Design review of an antibody Fv against a bacterial plasmid stabilization system protein

The site on this bacterial plasmid stabilization system protein posed a mixed chemical problem. Its largely helical surface placed isoleucines and aromatic rings beside a run of glutamates, so a binder had to cover nonpolar side chains while accommodating negative charge close by. All structures and binding effects described here were computed, and none was measured.

Target sequence: MKYSFHPEAEIEFIEAIEYYEERESGLGYDFAIEVYSAIERMIAFPKAWPIIEEDIRRSLVRRFPYGILYSAEKEGVCIVAVMHLHREPKYWKHRI

Starting Fv: VH: QVQLQQSGAELVKPGASVKLSCKASGYTFTDYYMNWVRQRPEQGLEWIGWIDPEKGLIQYNEKFKGKATLTTDTSSSTAYMQLSRLTSEDSAVYFCARSLKSSPGDYWGQGTLVTVSA VL: DIVMTQSPATLSVTPGDRVSLSCRASQSNIFFLHWYQQKSHESPRLLIKYLSRRESGIPSRFSGSGSGSDFTLSINSVEPEDVGVYYCQNTFNLPFTFGAGTKLELK

A model of the two together, with the target as the first chain:
């Protein structure tokens, strides 16, 4: 396995998928594709993005106002949050 | 209330074609995809394909290409599936189900029984 | 095609039991995973969408969970009306695929 989700990050991801699909048919799928594309880039280049806090890095999701917060691990990446950029900046800290 | 009303049971001979209908009411027909699903006796569910009534886009399960043809009539809010060159293996209940592009079917028709008998 | 494998094929229960139905995908990290209930001679009914989001009108005793490729539909206190066949479905990859179903029946 090359990556994993924190349980709360999983919930954020599926909530966003449904939110976008309800806004426009196919938009939730597009969101998921952009998230997976960002994760592929993280796996290929785990340290390409700067640390924002406590070994957590952030990569932006294309087209959507979301960032993916992750930690680089020896065996891949751990997704800590699928974060809407307007949320309180540190709401996710209890996950680490 | 969202409702999908399917056409009545069909009894047909091998080699024939049949055209099934699914009339939608209670929502804007062109805002949703229409899916078709087969359920053979004592078996599970098989996705046949979907059609986007707004844009005319169609996706088929490869297993059903050449067997099923999906169309819509937006003026009557009706989706159709034609099944051609029927064999006994096509005997099944056929459902229509509404969805968004990659969403599950949230409303289903009552099903149409097709029986292919010599 | 993504293969969806459901187990057990049949589950015999007593009203009030807590039960779990398993669905395994042949591909990891599936989030477009949904659950349906089909009662005898009825059309399928959507229960859970996107792993764990309960459809409106579905009793709270139904819940979905899972991660990676292993997913579970849970019923925390089975009622007699819950008898039927339960299907999982993938809608991320074409063709969309269903599991073979788990039949829930009363002892």
């Amino acid at each position: 396995m090359k990556y994993s989700f924190h349980p709360e990050a999983e919930i954020e991801f599926i909530e966003a998928i449904e939110y976008y699909e309800e806004r426009e048919s196919g938009l939730g799928y597009d969101f998921a594709i952009e998230v997976y594309s960002a994760i592929e880039r993280m796996i290929a280049f785990p340290k390409a993005w700067p640390i924002i806090e406590e070994d957590i890095r952030r990569s932006l999701v294309r087209r959507f106002p979301y960032g993916i917060l992750y930690s680089a691990e020896k065996e891949g990446v751990c997704i800590v949050a699928v974060m809407h950029l307007h949320r309180e900046p540190k709401y996710w800290k209890h996950r680490i | 209330q969202v409702q999908l009303q399917q056409s009545g049971a069909e009894l047909v001979k091998p080699g024939a074609s049949v055209k099934l209908s699914c009339k939608a009411s209670g929502y804007t027909f062109t805002d949703y995809y229409m899916n078709w699903v087969r359920q053979r006796p004592e078996q599970g569910l098989e996705w046949i394909g979907w059609i986007d009534p707004e844009k005319g886009l169609i996706q088929y399960n490869e297993k059903f290409k050449g067997k099923a043809t999906l169309t819509t009539d937006t003026s009557s809010s009706t989706a159709y599936m034609q099944l051609s060159r029927l064999t006994s293996e096509d005997s099944a209940v056929y459902f229509c189900a509404r969805s968004l592009k990659s969403s599950p079917g949230d409303y289903w028709g009552q099903g149409t029984l097709v029986t292919v008998s010599a | 095609d993504i293969v969806m494998t459901q187990s057990p094929a049949t589950l015999s229960v007593t009203p009030g039991d807590r039960v779990s139905l398993s669905c395994r995908a042949s591909q990891s990290n599936i989030f477009f995973l949904h659950w349906y209930q089909q009662k005898s001679h009825e059309s399928p009914r959507l229960l859970i969408k996107y792993l764990s989001r309960r459809e409106s009108g579905i009793p709270s005793r139904f819940s979905g969970s899972g991660s990676g490729s292993d997913f579970t539909l849970s019923i925390n206190s089975v009622e007699p009306e819950d008898v039927g066949v339960y299907y999982c479905q993938n809608t991320f990859n074409l063709p969309f695929t269903f599991g073979a179903g788990t039949k829930l029946e009363l002892k």

Numbering runs sequentially along each chain, without an antibody numbering scheme. Binder residues are marked VH or VL, and all others belong to the target. Each step was made on, and compared with, the baseline, meaning the best design up to that point.

Step 1. Introduced into CDR-L2, VL R53V sharply compromised the predicted affinity. VL Arg53 had packed against Ile14 while forming salt bridges with Glu15 and Glu18. Valine offered a nonpolar surface but neither the reach nor the charge to pair with those carboxylates, which probably explained the loss. The variant could not be placed reliably on the target and was dropped.

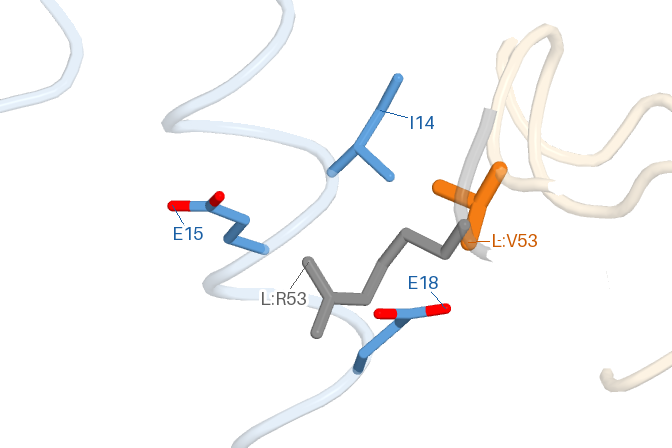
VL R53V beside target Ile14, Glu15 and Glu18, with the old side chain gray, the new one orange and target residues blue. These views use one predicted model apiece and draw its polar contacts as dashes; the discussion ignores those that don't recur across predictions.

Step 2. Relative to the baseline, VH S102G in CDR-H3 with VL R53S seemed to strongly disfavor complex formation, and no dependable binding mode emerged. VH Ser102 had rested against Tyr29, and glycine removed that side chain. Serine at VL 53 was polar but short and neutral. Losing the arginine's salt bridges might have been enough to explain the result, although the mutations were not separated.

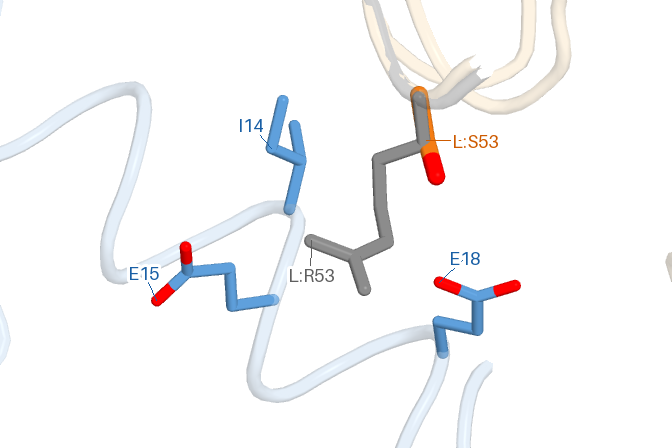
VL R53S, overlaid on the earlier pose, near Ile14, Glu15 and Glu18.

Step 3. What VL R53F did to predicted binding was weaken it severely, leaving the pose uncertain. Phenylalanine restored bulk and could in principle have covered Ile14, but it had no charge to offer Glu15 or Glu18. Size and hydrophobicity were apparently no substitute for arginine.

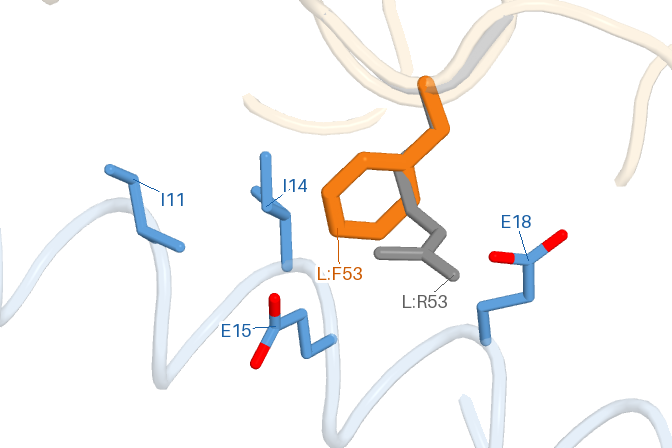
VL R53F, overlaid on the earlier pose, with Ile11, Ile14, Glu15 and Glu18.

Step 4. When VL F92Y in CDR-L3 was modeled, the complex was destabilized. VL Phe92 had packed against Tyr29, Ile33 and Tyr36, and tyrosine kept the same neighbors, so the contacts alone did not explain the decline. The added hydroxyl gained no hydrogen bond to the target and may have been costly to take out of water. Phenylalanine stayed.

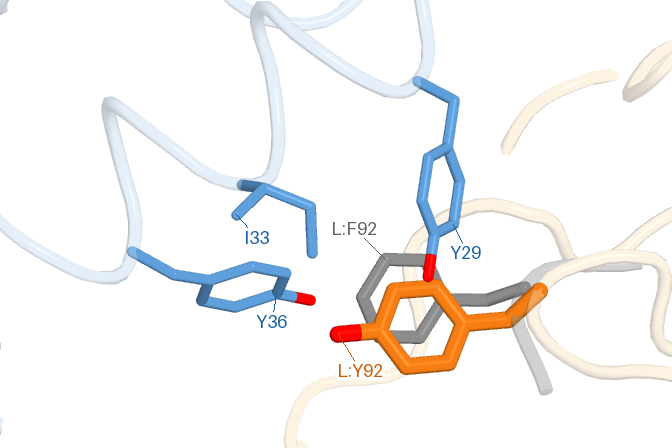
VL F92Y against Tyr29, Ile33 and Tyr36.

Step 5. The affinity of the variant combining VL F31L in CDR-L1 and VL Y50R in CDR-L2 was estimated to be far below the baseline's. VL Phe31 had lain among Phe5, Glu10, Phe13, Ile14 and Tyr36, while VL Tyr50 had covered Ile14, Ile17 and Glu18. No trustworthy pose remained. Giving up these flat rings probably cost packing that a new charge near Glu18 could not repay, but neither mutation could be blamed individually.

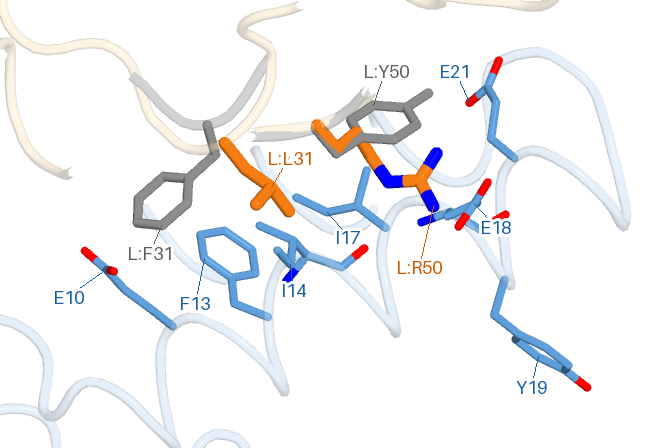
VL F31L and VL Y50R, overlaid on the earlier pose, with target residues including Phe13, Ile14, Ile17 and Glu18.

Step 6. Introduced together, VH L100Q in CDR-H3 and VL F92T greatly compromised the computed affinity, and the Fv found no convincing placement. VH Leu100 had packed against Glu21 and Ser25. Glutamine made that position more polar, while threonine was probably too small to span Tyr29, Ile33 and Tyr36 as VL Phe92 had. Their separate effects remained unknown.

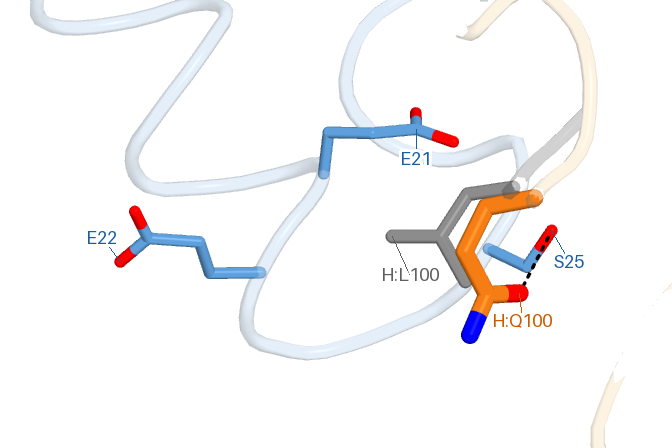
VH L100Q near Glu21, Glu22 and Ser25.

Step 7. Relative to the baseline, VL N29M in CDR-L1 seemed to favor complex formation in the model. VL Asn29 had packed against and hydrogen-bonded to Tyr3, and had a backbone hydrogen bond with Tyr36. Methionine made no lasting target contact. Instead, neighboring VL Ile30 came to lie against Phe13 and Tyr36, and VL Phe92 gained a backbone hydrogen bond with Tyr29 while losing its packing on Tyr36. The benefit thus appeared indirect, perhaps a resettling of the loops. This variant became the baseline.

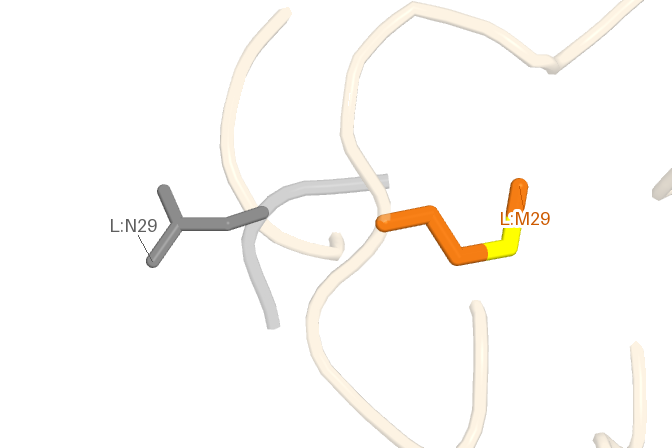
VL N29M, with the old binder overlaid on the new pose and no target residue near enough to draw.

Step 8. What VH K101Y in CDR-H3 did to modeled binding was weaken it drastically. VH Lys101 had made backbone hydrogen bonds with Glu21 and Ser25 and packed against Ser25 and Gly26. Backbone bonds can survive a side-chain swap, yet no reliable pose was found. The bulky ring may have kept the loop from seating, or the positive charge may have been missed on this acidic surface.

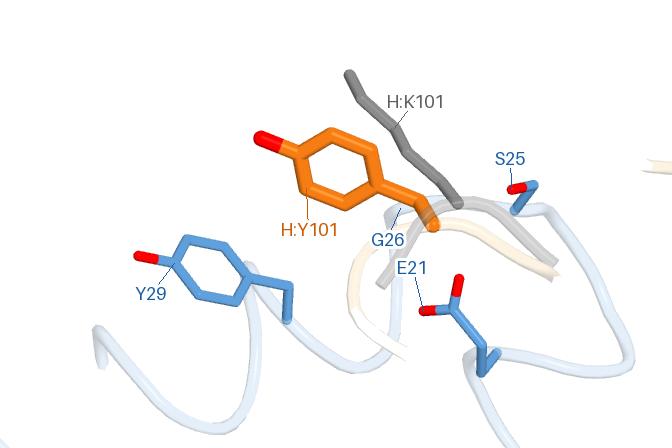
VH K101Y near Glu21, Ser25, Gly26 and Tyr29.

Step 9. When VH Y33S in CDR-H1 was modeled, the complex lost stability. VH Tyr33 had only grazed Ser25, and serine had no consistent contact with the target. So faint a contact hardly explained the result, and the ring may also have supported nearby binder loops. Tyrosine was retained.

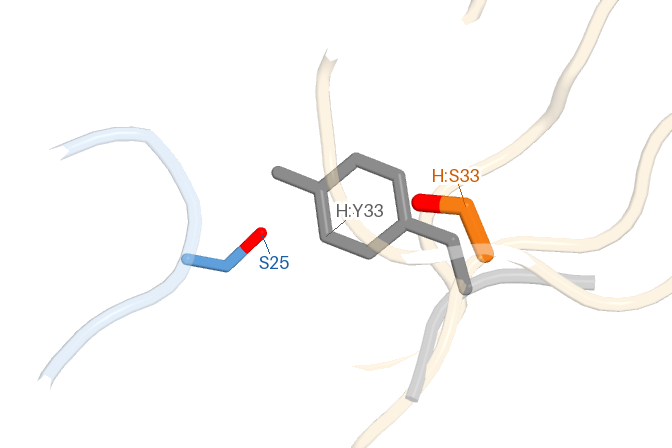
VH Y33S near Ser25.

Step 10. The VL R53D variant's affinity was estimated to be much lower than the baseline's. Aspartate still packed against Ile14, but the salt bridges with Glu15 and Glu18 were gone and its carboxylate sat close to that of Glu18. Attraction had presumably turned into repulsion. Together with valine and phenylalanine, this pointed to a need for positive charge here.

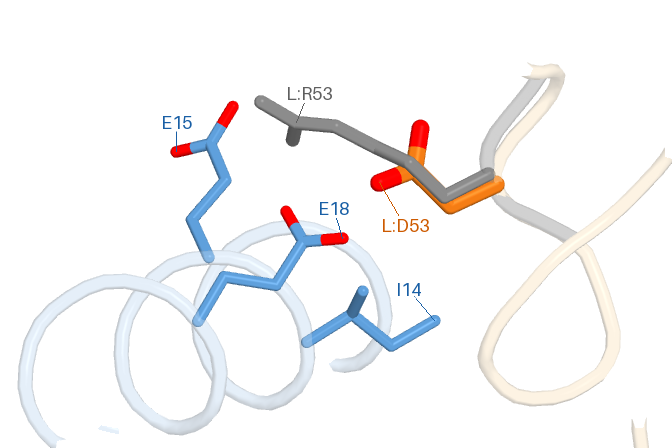
VL R53D beside Ile14, Glu15 and Glu18.

Step 11. Introduced alone, VL Y50N heavily compromised the predicted affinity and left the binding mode unresolved. In this baseline, VL Tyr50 had packed against Ile17 and Glu18. A broad ring could cover both an isoleucine and the aliphatic stem of a glutamate, which a small, polar asparagine probably could not.

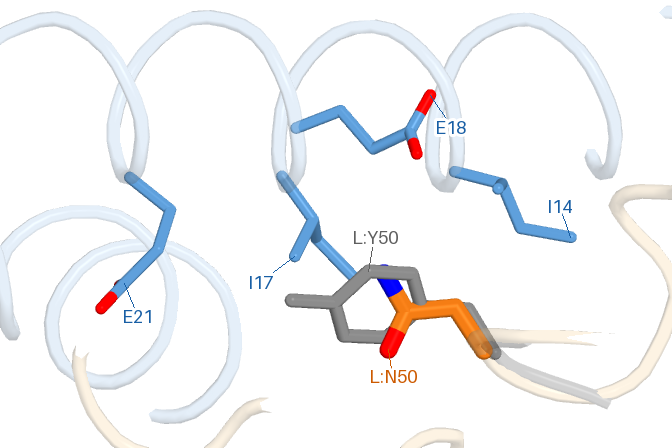
VL Y50N, overlaid on the earlier pose, with Ile14, Ile17, Glu18 and Glu21.

Step 12. Relative to the baseline, VH S102L with the framework mutation VL K49H seemed to disfavor complex formation markedly, giving no credible pose. VL Lys49 had packed against Glu18 and formed a salt bridge with it, a role ill suited to the shorter, mostly neutral histidine. Leucine might also have crowded Tyr29 where VH Ser102 had fitted. Either mutation could have been responsible.

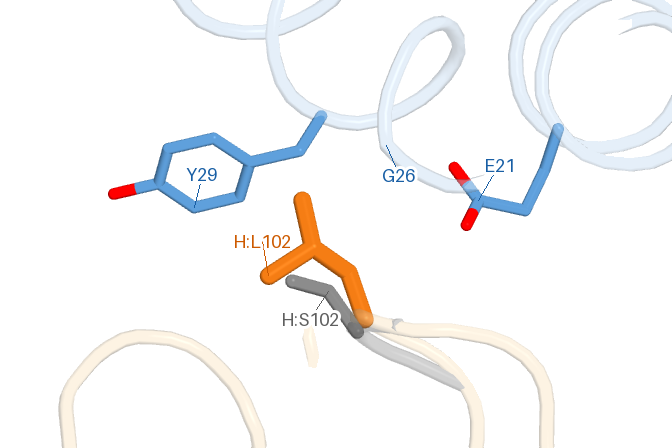
VH S102L, overlaid on the earlier pose, near Glu21, Gly26 and Tyr29.

Step 13. What VL Y50M and VL R53I together did to computed binding was weaken it greatly, with no well-defined complex remaining. The pair removed the ring on Ile17 and Glu18 along with the charge facing Glu15 and Glu18. Their shares could not be assigned, but aliphatic side chains seemed a poor match for this partly acidic helix face.

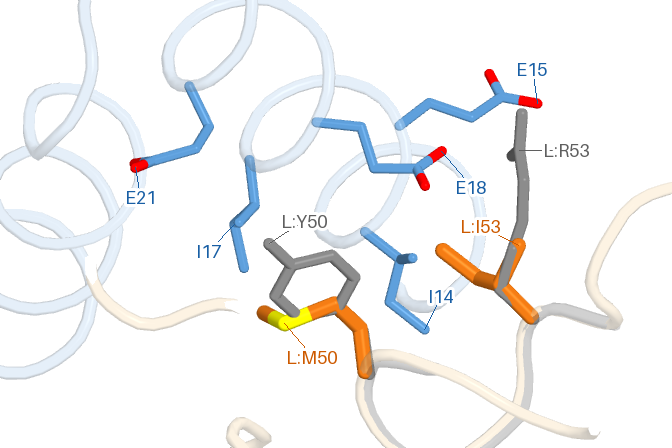
VL Y50M and VL R53I, overlaid on the earlier pose, with Ile14, Glu15, Ile17, Glu18 and Glu21.

Step 14. When VL F31H was modeled, the complex was stabilized. Histidine preserved the packing that VL Phe31 had made against Phe5, Glu10, Phe13 and Ile14, and added hydrogen bonds to Glu10 and Tyr36. The imidazole apparently suited this mixed pocket, presenting a flat face to the nonpolar residues and nitrogens to the polar groups. The mutation was carried into the baseline.

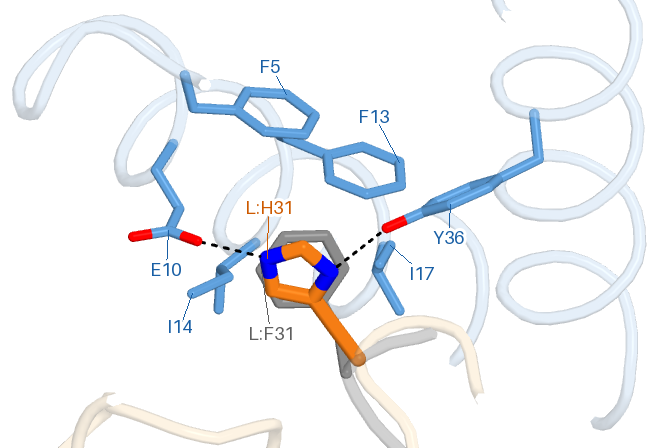
VL F31H among Phe5, Glu10, Phe13, Ile14, Ile17 and Tyr36.

Step 15. The affinity of the variant with VH L100K and, in CDR-L1, VL I30G was estimated to be higher than the baseline's. Lysine kept leucine's packing on Glu21 and Ser25 and also reached Glu22. Its charge plausibly suited those glutamates, although no salt bridge appeared. VL Ile30 had by then been packing against Ala32 and Tyr36, whereas glycine merely brushed Tyr36. Meanwhile, VL His31 gained a backbone hydrogen bond with Tyr36 and VL Phe92 regained its packing there, perhaps because room had opened. Neither mutation could be credited alone, and both joined the baseline.

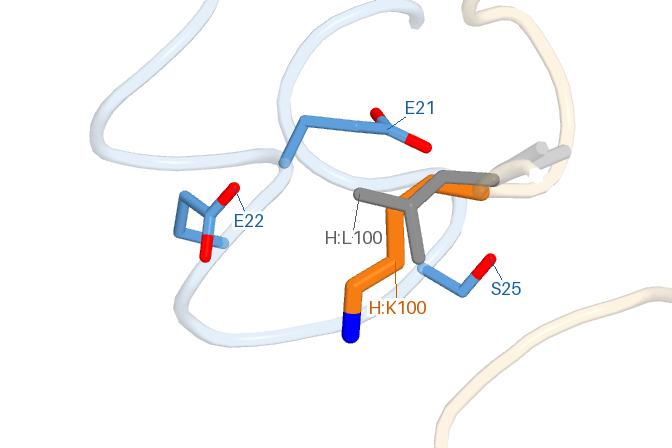
VH L100K beside Glu21, Glu22 and Ser25.

Step 16. Introduced into this baseline, VH S102N left the predicted affinity about the same. Asparagine lay against Tyr29 as serine had, while VH Lys101 lost its backbone hydrogen bond with Glu21 and its packing on Ser25. A slightly larger polar residue seemed tolerable but brought no advantage, so serine was kept.

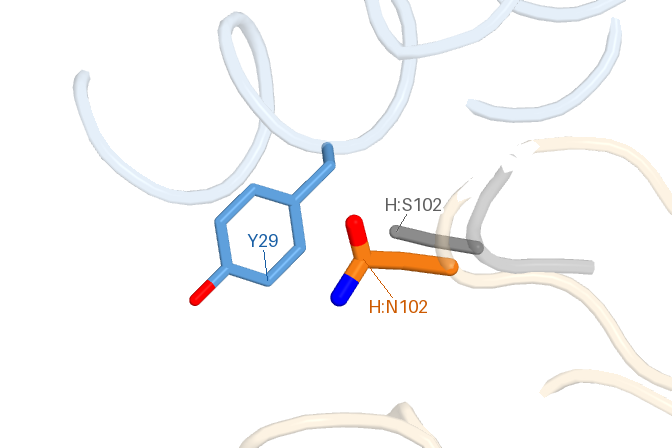
VH S102N against Tyr29.

Step 17. Relative to the baseline, VH K100H with VL H31F seemed to disfavor the modeled complex strongly. Histidine at VH 100 still packed against Glu21 and Ser25 but no longer reached Glu22. Phenylalanine at VL 31 kept most of the pocket packing and the backbone hydrogen bond with Tyr36, but lost its packing on that residue and the side-chain hydrogen bonds to Glu10 and Tyr36. Step 14 suggested that this reversion contributed, though it did not establish by how much. The pair was dropped.

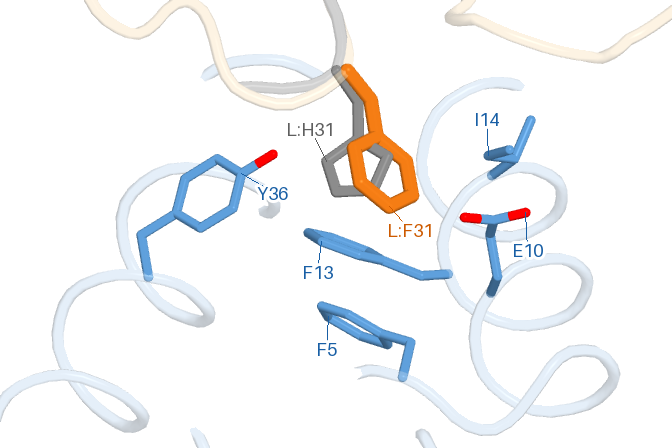
VL H31F among Phe5, Glu10, Phe13, Ile14 and Tyr36.

The best design overall was the baseline from step 15, carrying VH L100K with VL N29M, I30G and F31H. It was predicted to bind far better than the starting Fv, and its interface was modeled with confidence.

Final Fv: VH: QVQLQQSGAELVKPGASVKLSCKASGYTFTDYYMNWVRQRPEQGLEWIGWIDPEKGLIQYNEKFKGKATLTTDTSSSTAYMQLSRLTSEDSAVYFCARSKKSSPGDYWGQGTLVTVSA VL: DIVMTQSPATLSVTPGDRVSLSCRASQSMGHFLHWYQQKSHESPRLLIKYLSRRESGIPSRFSGSGSGSDFTLSINSVEPEDVGVYYCQNTFNLPFTFGAGTKLELK

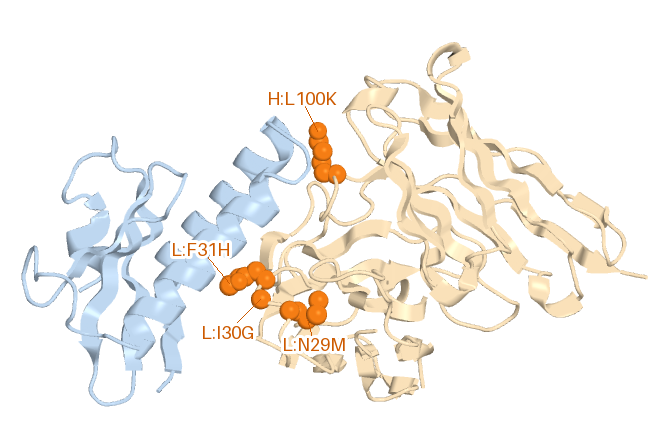
The whole final complex, with the target pale blue, the binder pale orange and side chains that differ from the start as orange spheres.

For this target, the predictions favored positive charge facing the glutamates and rings over the nonpolar patches. VL Arg53 paired with Glu15 and Glu18, and VL Lys49 also engaged Glu18, though it was never changed alone. VL Tyr50 covered Ile14, Ile17 and Glu18, and VL Phe92 spanned Tyr29, Ile33 and Tyr36. VL Phe32, never varied, lay against Ile17, Tyr29 and Ala32. At VL 31, the preference was for histidine, a ring that could also hydrogen-bond to Glu10 and Tyr36.

In CDR-H3, the predictions favored keeping VH Lys101 against Ser25 and Gly26, with serine or asparagine at VH 102 beside Tyr29. Lysine at VH 100 and glycine at VL 30 were supported only as a pair, and methionine at VL 29 seemed to help indirectly. The predictions argued against neutral or acidic residues at VL 53, shrinking the rings at VL 50 or VH 33, adding a hydroxyl at VL 92, and placing a bulky aromatic at VH 101.